The target was an AlpA family phage regulatory protein from Agarivorans sp. B2Z047, or possibly one domain of it. Its site was a mostly helical surface with a short connecting loop, and the binder was a 121-residue nanobody.

Target sequence: MRFITLKEVLKKLSISRSALYLKIQTKQMPQPIKLGARRVAWLEHEIDEVIAILANGRSSDDIQRLVENQINTRKEMLIKMGLDQS

Starting nanobody: QVQLQESGGGLVQAGGSLRLSCTYSGQTSSRLYPGWFRQAPGKERETVATIRLSIDLPQYADAVKGRFTISRDNAKDTVYLEMNSLKPEDTAVYYCASDGIGFGLEGFRNWGQGTQVTVSS

Predicted starting complex, target first:
Amino acid sequence: MRFITLKEVLKKLSISRSALYLKIQTKQMPQPIKLGARRVAWLEHEIDEVIAILANGRSSDDIQRLVENQINTRKEMLIKMGLDQS
Amino acid sequence: QVQLQESGGGLVQAGGSLRLSCTYSGQTSSRLYPGWFRQAPGKERETVATIRLSIDLPQYADAVKGRFTISRDNAKDTVYLEMNSLKPEDTAVYYCASDGIGFGLEGFRNWGQGTQVTVSS
Repeated sequence: MRFITLKEVLKKLSISRSALYLKIQTKQMPQPIKLGARRVAWLEHEIDEVIAILANGRSSDDIQRLVENQINTRKEMLIKMGLDQS
Repeated sequence: QVQLQESGGGLVQAGGSLRLSCTYSGQTSSRLYPGWFRQAPGKERETVATIRLSIDLPQYADAVKGRFTISRDNAKDTVYLEMNSLKPEDTAVYYCASDGIGFGLEGFRNWGQGTQVTVSS
């Protein structure tokens, strides 16, 4: 499991910053995780999952469902990641 | 187009074990959520287990937690369901599916033909 930066996300998707944030607003991309008072970051596997679904021609409703699933499972994954660091 | 082939079903006494296999063939469409589902006579199809391939994370229905294990072998394009401590209520046709987007039935587009599992008391 890896955090990636805004720059890395934009490169993976080949889109602009404004396009990314529009996709987040319309639930076509997951929102970033806030890293304290520092910058935000994305989970690489979540970005890669959206790319895979787009490549398979899934509807915007299906993408929205995937993103909701991603967000709903983050709590458990972030706890697990914190425990793995200890 | 991906094709899915289930094997390993059969008749077993309560308390027994079975291992189901699902082999993919053809072009893989999505590699997000393969899963196992079941449908008992007169009931709706339900999720048994899925595995989120991006992070190798299994998820299970409450009714099978601790008894069933989903796993995969990417080298063989195969997903397994190991079923232990089987109960008569586990009797169903078991289907493998791929190209899912979550734990529930939503988004699964590719289905196998099914394999019968019968657990006698």

All structures and binding effects described here were predicted by computation, not measured. Numbering runs sequentially along each chain, not by an antibody scheme. Each trial modified the best design so far and was compared with it.

Trial 1 made Ser29Asp in the binder's CDR1, where serine grazed the target's Asn56. The predicted effect was neutral, and the starting design stayed. Aspartate made the same marginal contact, apparently gaining nothing from its charge.

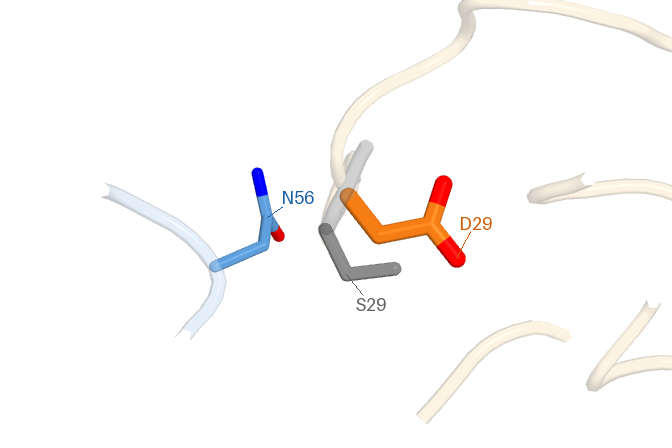
Ser29Asp beside the target's Asn56, with the old side chain gray, the new one orange and target residues blue. Dashes in these pictures mark polar contacts in a single prediction; the text counts only contacts that most of the models share.

Trial 2 made Ser30Gly at the next position, which also brushed the target's Asn56. This was computed to be favorable and was kept. Gly30 lay lightly against the target's Ala52 and Asn56, and the binder's Arg109 gained a hydrogen bond to Asn56, although its Ile101 lost packing on the target's Ile53. Glycine's flexibility may have let CDR1 settle better.

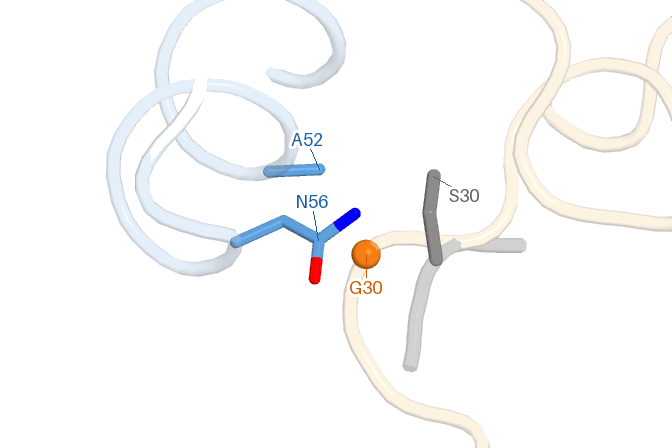
Ser30Gly with the target's Ala52 and Asn56.

Trial 3 combined Arg52Asn + Ser54Asp + Ile101Leu. In CDR2, Arg52 formed a salt bridge and Ser54 a hydrogen bond with the target's Glu49. In CDR3, Ile101 packed against the target's Asp62 and Arg65, its backbone bonding to Asn69. The variant was predicted to bind far worse and could not be placed reliably. Removing a positive charge and adding a negative one beside Glu49 was a plausible cause, though no substitution was isolated.

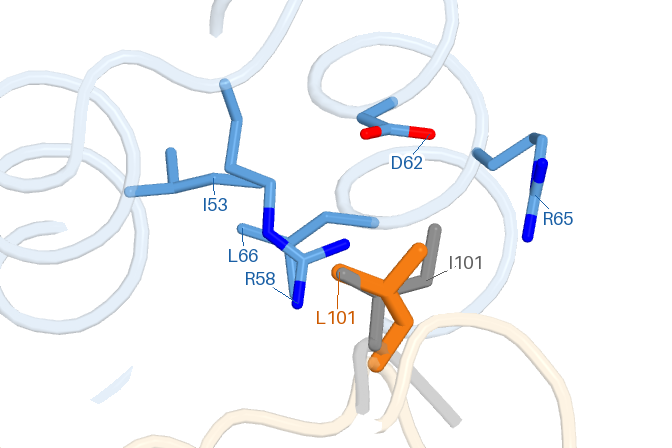
Ile101Leu among the target's Ile53, Arg58, Asp62, Arg65 and Leu66.

Trial 4 introduced Ser29Phe + Leu57Lys + Ile101Val. Ser29 and CDR2's Leu57 only skimmed the target's Asn56 and Met77, respectively, while Ile101 lay against Asp62 and Arg65. The result was expected to be a stronger binder and was carried forward. Val101 packed on the target's Arg65 and Leu66 and kept the backbone bond to Asn69, and the binder's Leu32 gained contact with the target's Ile53. Phe29 and Lys57 had no consistent partner. Valine may have fitted better, but the credit belonged to the set.

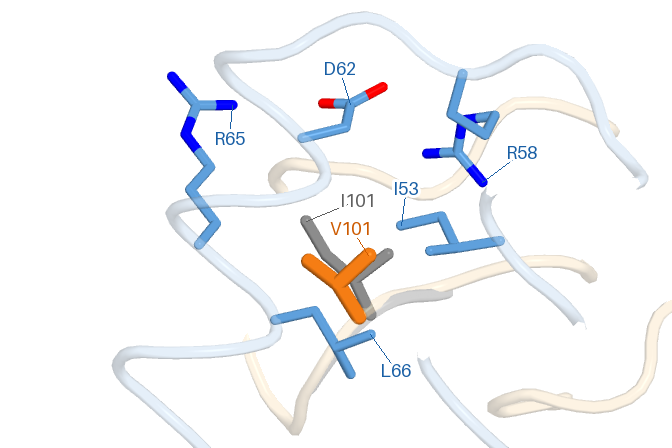
Ile101Val among the target's Ile53, Arg58, Asp62, Arg65 and Leu66.

Trial 5 made Leu32Val, shortening a CDR1 side chain that rested on the target's Glu49 and Ile53. It was superior by the score and became the best design so far. Val32 retained only the Glu49 contact, so added packing at this position did not explain the gain; a compact side chain perhaps seated the loop more easily.

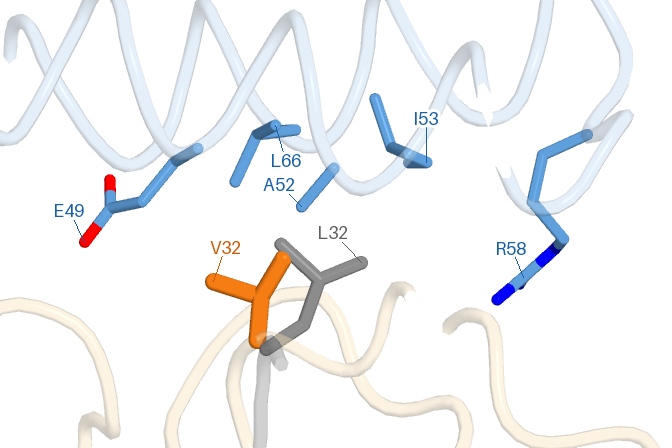
Leu32Val with the target's Glu49, Ala52, Ile53, Arg58 and Leu66.

Trial 6 tested Leu53Phe at a CDR2 position with no lasting target contact. The predicted effect was strongly negative. Phenylalanine found no partner either, and the binder's Phe29 lost the packing it had by then acquired on the target's Ala55. The ring may have disturbed the binder's own loops.

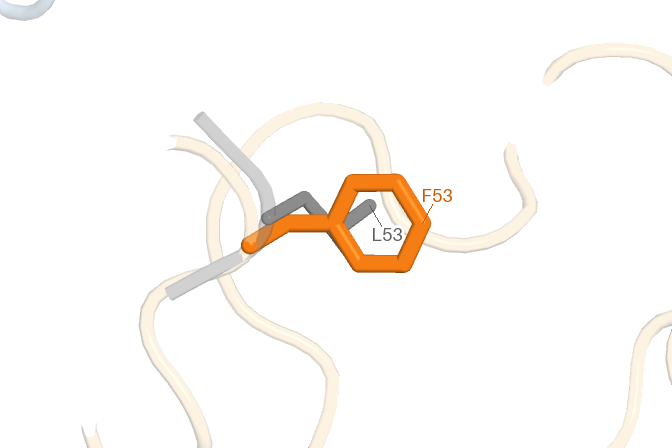
Leu53Phe, with no target residue near enough to draw.

Trial 7 made Ile55His in CDR2, where isoleucine packed against the target's His45. The design was expected to be a much weaker binder. No dependable pose emerged, suggesting that a polar ring substituted poorly for the aliphatic contact.

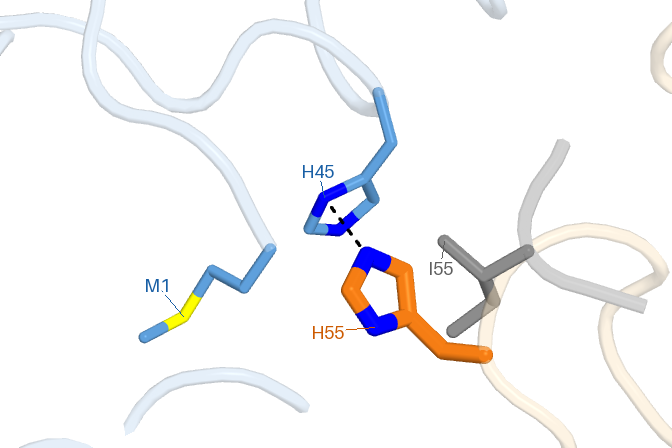
Ile55His with the target's Met1 and His45.

Trial 8 combined Gly30Ser + Val32Ile + Phe103Tyr. Gly30 lay lightly along the target's Ala52, Ile53 and Asn56, Val32 rested on Glu49, and CDR3's Phe103 had no regular partner. The combination was computed to be very unfavorable. Ile32 reached the target's Ala52, Ile53 and Leu66 as well as Glu49, but Ser30 and Tyr103 made no stable contact, and Phe29 left the target's Ala55. Extra bulk may have displaced CDR1.

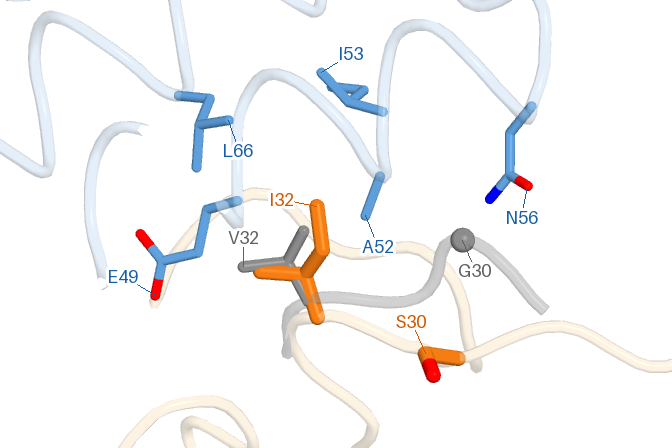
Val32Ile + Gly30Ser with the target's Glu49, Ala52, Ile53, Asn56 and Leu66.

Trial 9 made Gly30Asp + Ser54Phe + Ile55Phe, replacing the glycine near the target's Asn56, the serine bonded to Glu49 and the isoleucine on His45. It was far inferior by the score, and the pose shifted. Asp30 grazed the target's Asn56, Phe54 packed on Ala52, and Phe55 brushed Asp48. The binder's Asp99 gained a salt bridge to the target's Arg58 and Val101 reached Ile53, but Phe29 and Val32 lost their packing. These gains apparently could not replace the hold on Glu49 and His45.

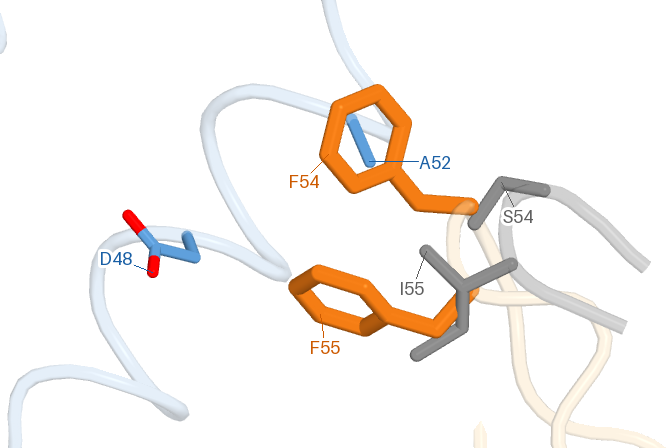
Ser54Phe + Ile55Phe near the target's Asp48 and Ala52, with the old binder laid onto the new pose.

Trial 10 joined Gln27Ser + Gly30Val + Gly102Tyr. CDR1's Gln27 hydrogen-bonded to the target's Asn56, Gly30 lay nearby, and CDR3's Gly102 skimmed Asn69. Binding was predicted to be much worse. Ser27 lost the bond, and Val30 only grazed the target's Ala52 and Asn56. Tyr102 packed on the target's Arg65 and Asn69, while Val101 lost Arg65 and Phe29 lost Ala55. The tyrosine may have displaced its neighbor, though any of the substitutions could have contributed.

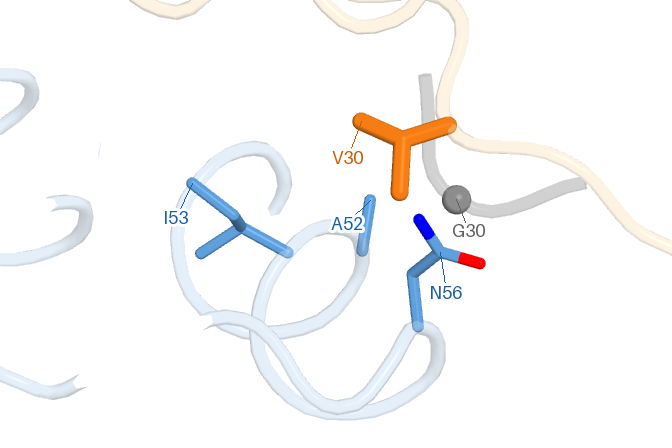
Gly30Val with the target's Ala52, Ile53 and Asn56.

Trial 11 made Gly30Ser alone, at the glycine bordering the target's Ala52, Ile53 and Asn56. The predicted effect was negative. Serine still brushed Ala52 and Asn56 but no longer Ile53. This agreed with trial 2 and suggested that serine accounted for part of the loss in trial 8.

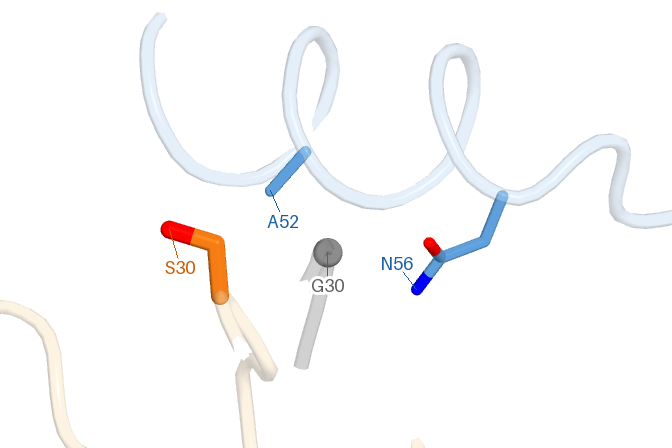
Gly30Ser with the target's Ala52 and Asn56.

Trial 12 made Asp99Phe in CDR3, where the residue's backbone hydrogen-bonded to the target's Arg58. This was computed to be highly unfavorable. The bond survived, Phe99 packed on the target's Asn56, and the binder's Arg52 gained a hydrogen bond to the target's Thr73. The contacts did not explain the loss, but removing a negative charge near Arg58 may have mattered.

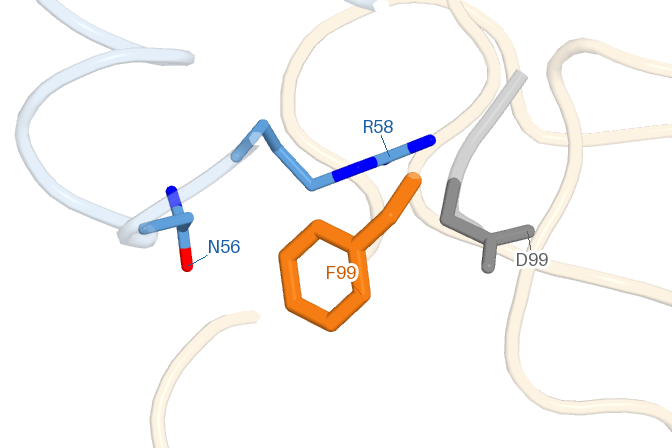
Asp99Phe with the target's Asn56 and Arg58.

Trial 13 tested Arg31Leu in CDR1, where arginine just reached the target's Ala52. The variant was inferior by the score. Leucine grazed the target's Asn56 instead, and such faint contacts offered no clear reason.

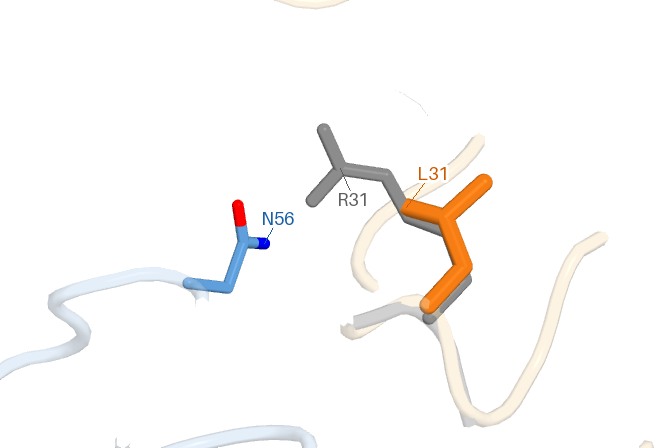
Arg31Leu beside the target's Asn56.

Trial 14 made Ile55Lys at the residue resting on the target's His45. A much weaker binder was expected. As with histidine, the complex could not be modelled confidently, consistent with a preference for a nonpolar side chain here.

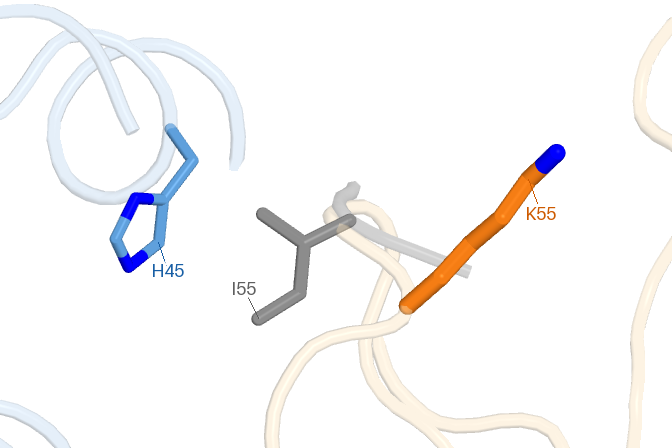
Ile55Lys beside the target's His45.

Trial 15 made Gly30Ala, adding a methyl group beside the target's Ala52, Ile53 and Asn56. It was predicted to bind far worse, even though alanine packed on Asn56. Since the larger serine had cost less, size alone was no explanation; the loop may have needed a backbone shape favored by glycine.

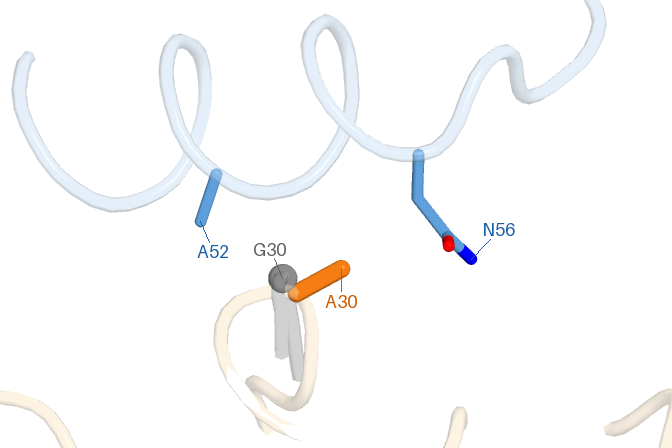
Gly30Ala with the target's Ala52 and Asn56.

Trial 16 made Ile55Val, trimming the side chain that lay on the target's His45. The predicted effect was negative, though milder than with histidine or lysine. Valine preserved the contact but probably covered less of the ring.

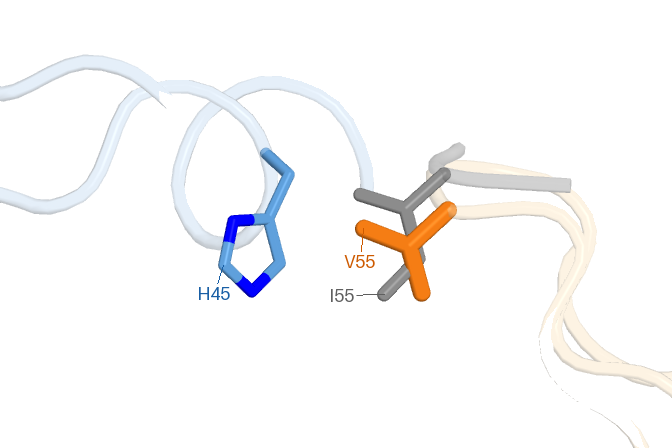
Ile55Val beside the target's His45.

Trial 17 made Gly107Ser in CDR3, where the glycine backbone hydrogen-bonded to the target's Arg58. It was far inferior by the score. Serine lost the bond and scarcely reached Arg58, perhaps because its side chain changed the local backbone shape.

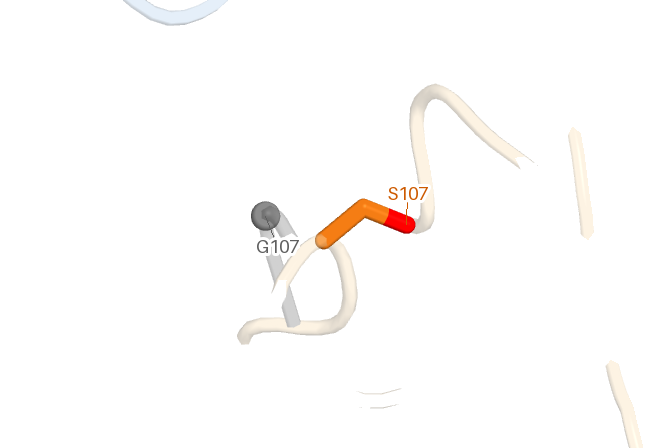
Gly107Ser, with no target residue near enough to draw.

The best design overall came from trial 5 and carried Ser29Phe + Ser30Gly + Leu32Val + Leu57Lys + Ile101Val. It had a confidently modelled interface and was predicted to bind far better than the start.

Final nanobody: QVQLQESGGGLVQAGGSLRLSCTYSGQTFGRVYPGWFRQAPGKERETVATIRLSIDKPQYADAVKGRFTISRDNAKDTVYLEMNSLKPEDTAVYYCASDGVGFGLEGFRNWGQGTQVTVSS

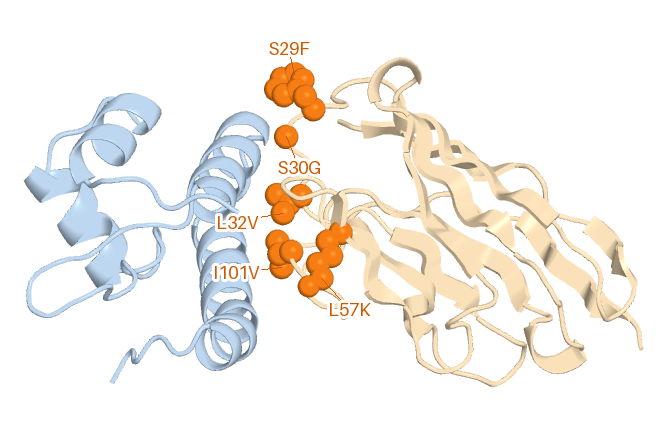
The final complex, with the target pale blue, the binder pale orange and side chains differing from the start as orange spheres.

Against this target, the predictions favored a positive charge and a small hydrogen-bonding side chain at its Glu49, supplied by the binder's Arg52 and Ser54, although these were changed only in combinations. They favored compact Val32 against the same glutamate and aliphatic Ile55 on the target's His45. Along the target's Ala52 to Asn56, the preferred CDR1 had glycine at position 30, with Gln27 bonding to Asn56 and Phe29 covering Ala55.

In CDR3, the predictions favored keeping Asp99 and Gly107, whose backbones held the target's Arg58, and the best design placed small, nonpolar Val101 against the target's Arg65 and Leu66. Never varied, the binder's Glu106 and Arg109 formed salt bridges with the target's Arg65 and Asp62, respectively, and its Tyr33 bonded to Asn69; Arg109 also lay near the like-charged Arg58 and Arg65. The predictions disfavored side chains at binder positions 30 and 107, polar or shorter residues at 55, leucine at 31, and phenylalanine at 53 or 99. Added contacts from bulkier residues repeatedly failed to improve predicted binding.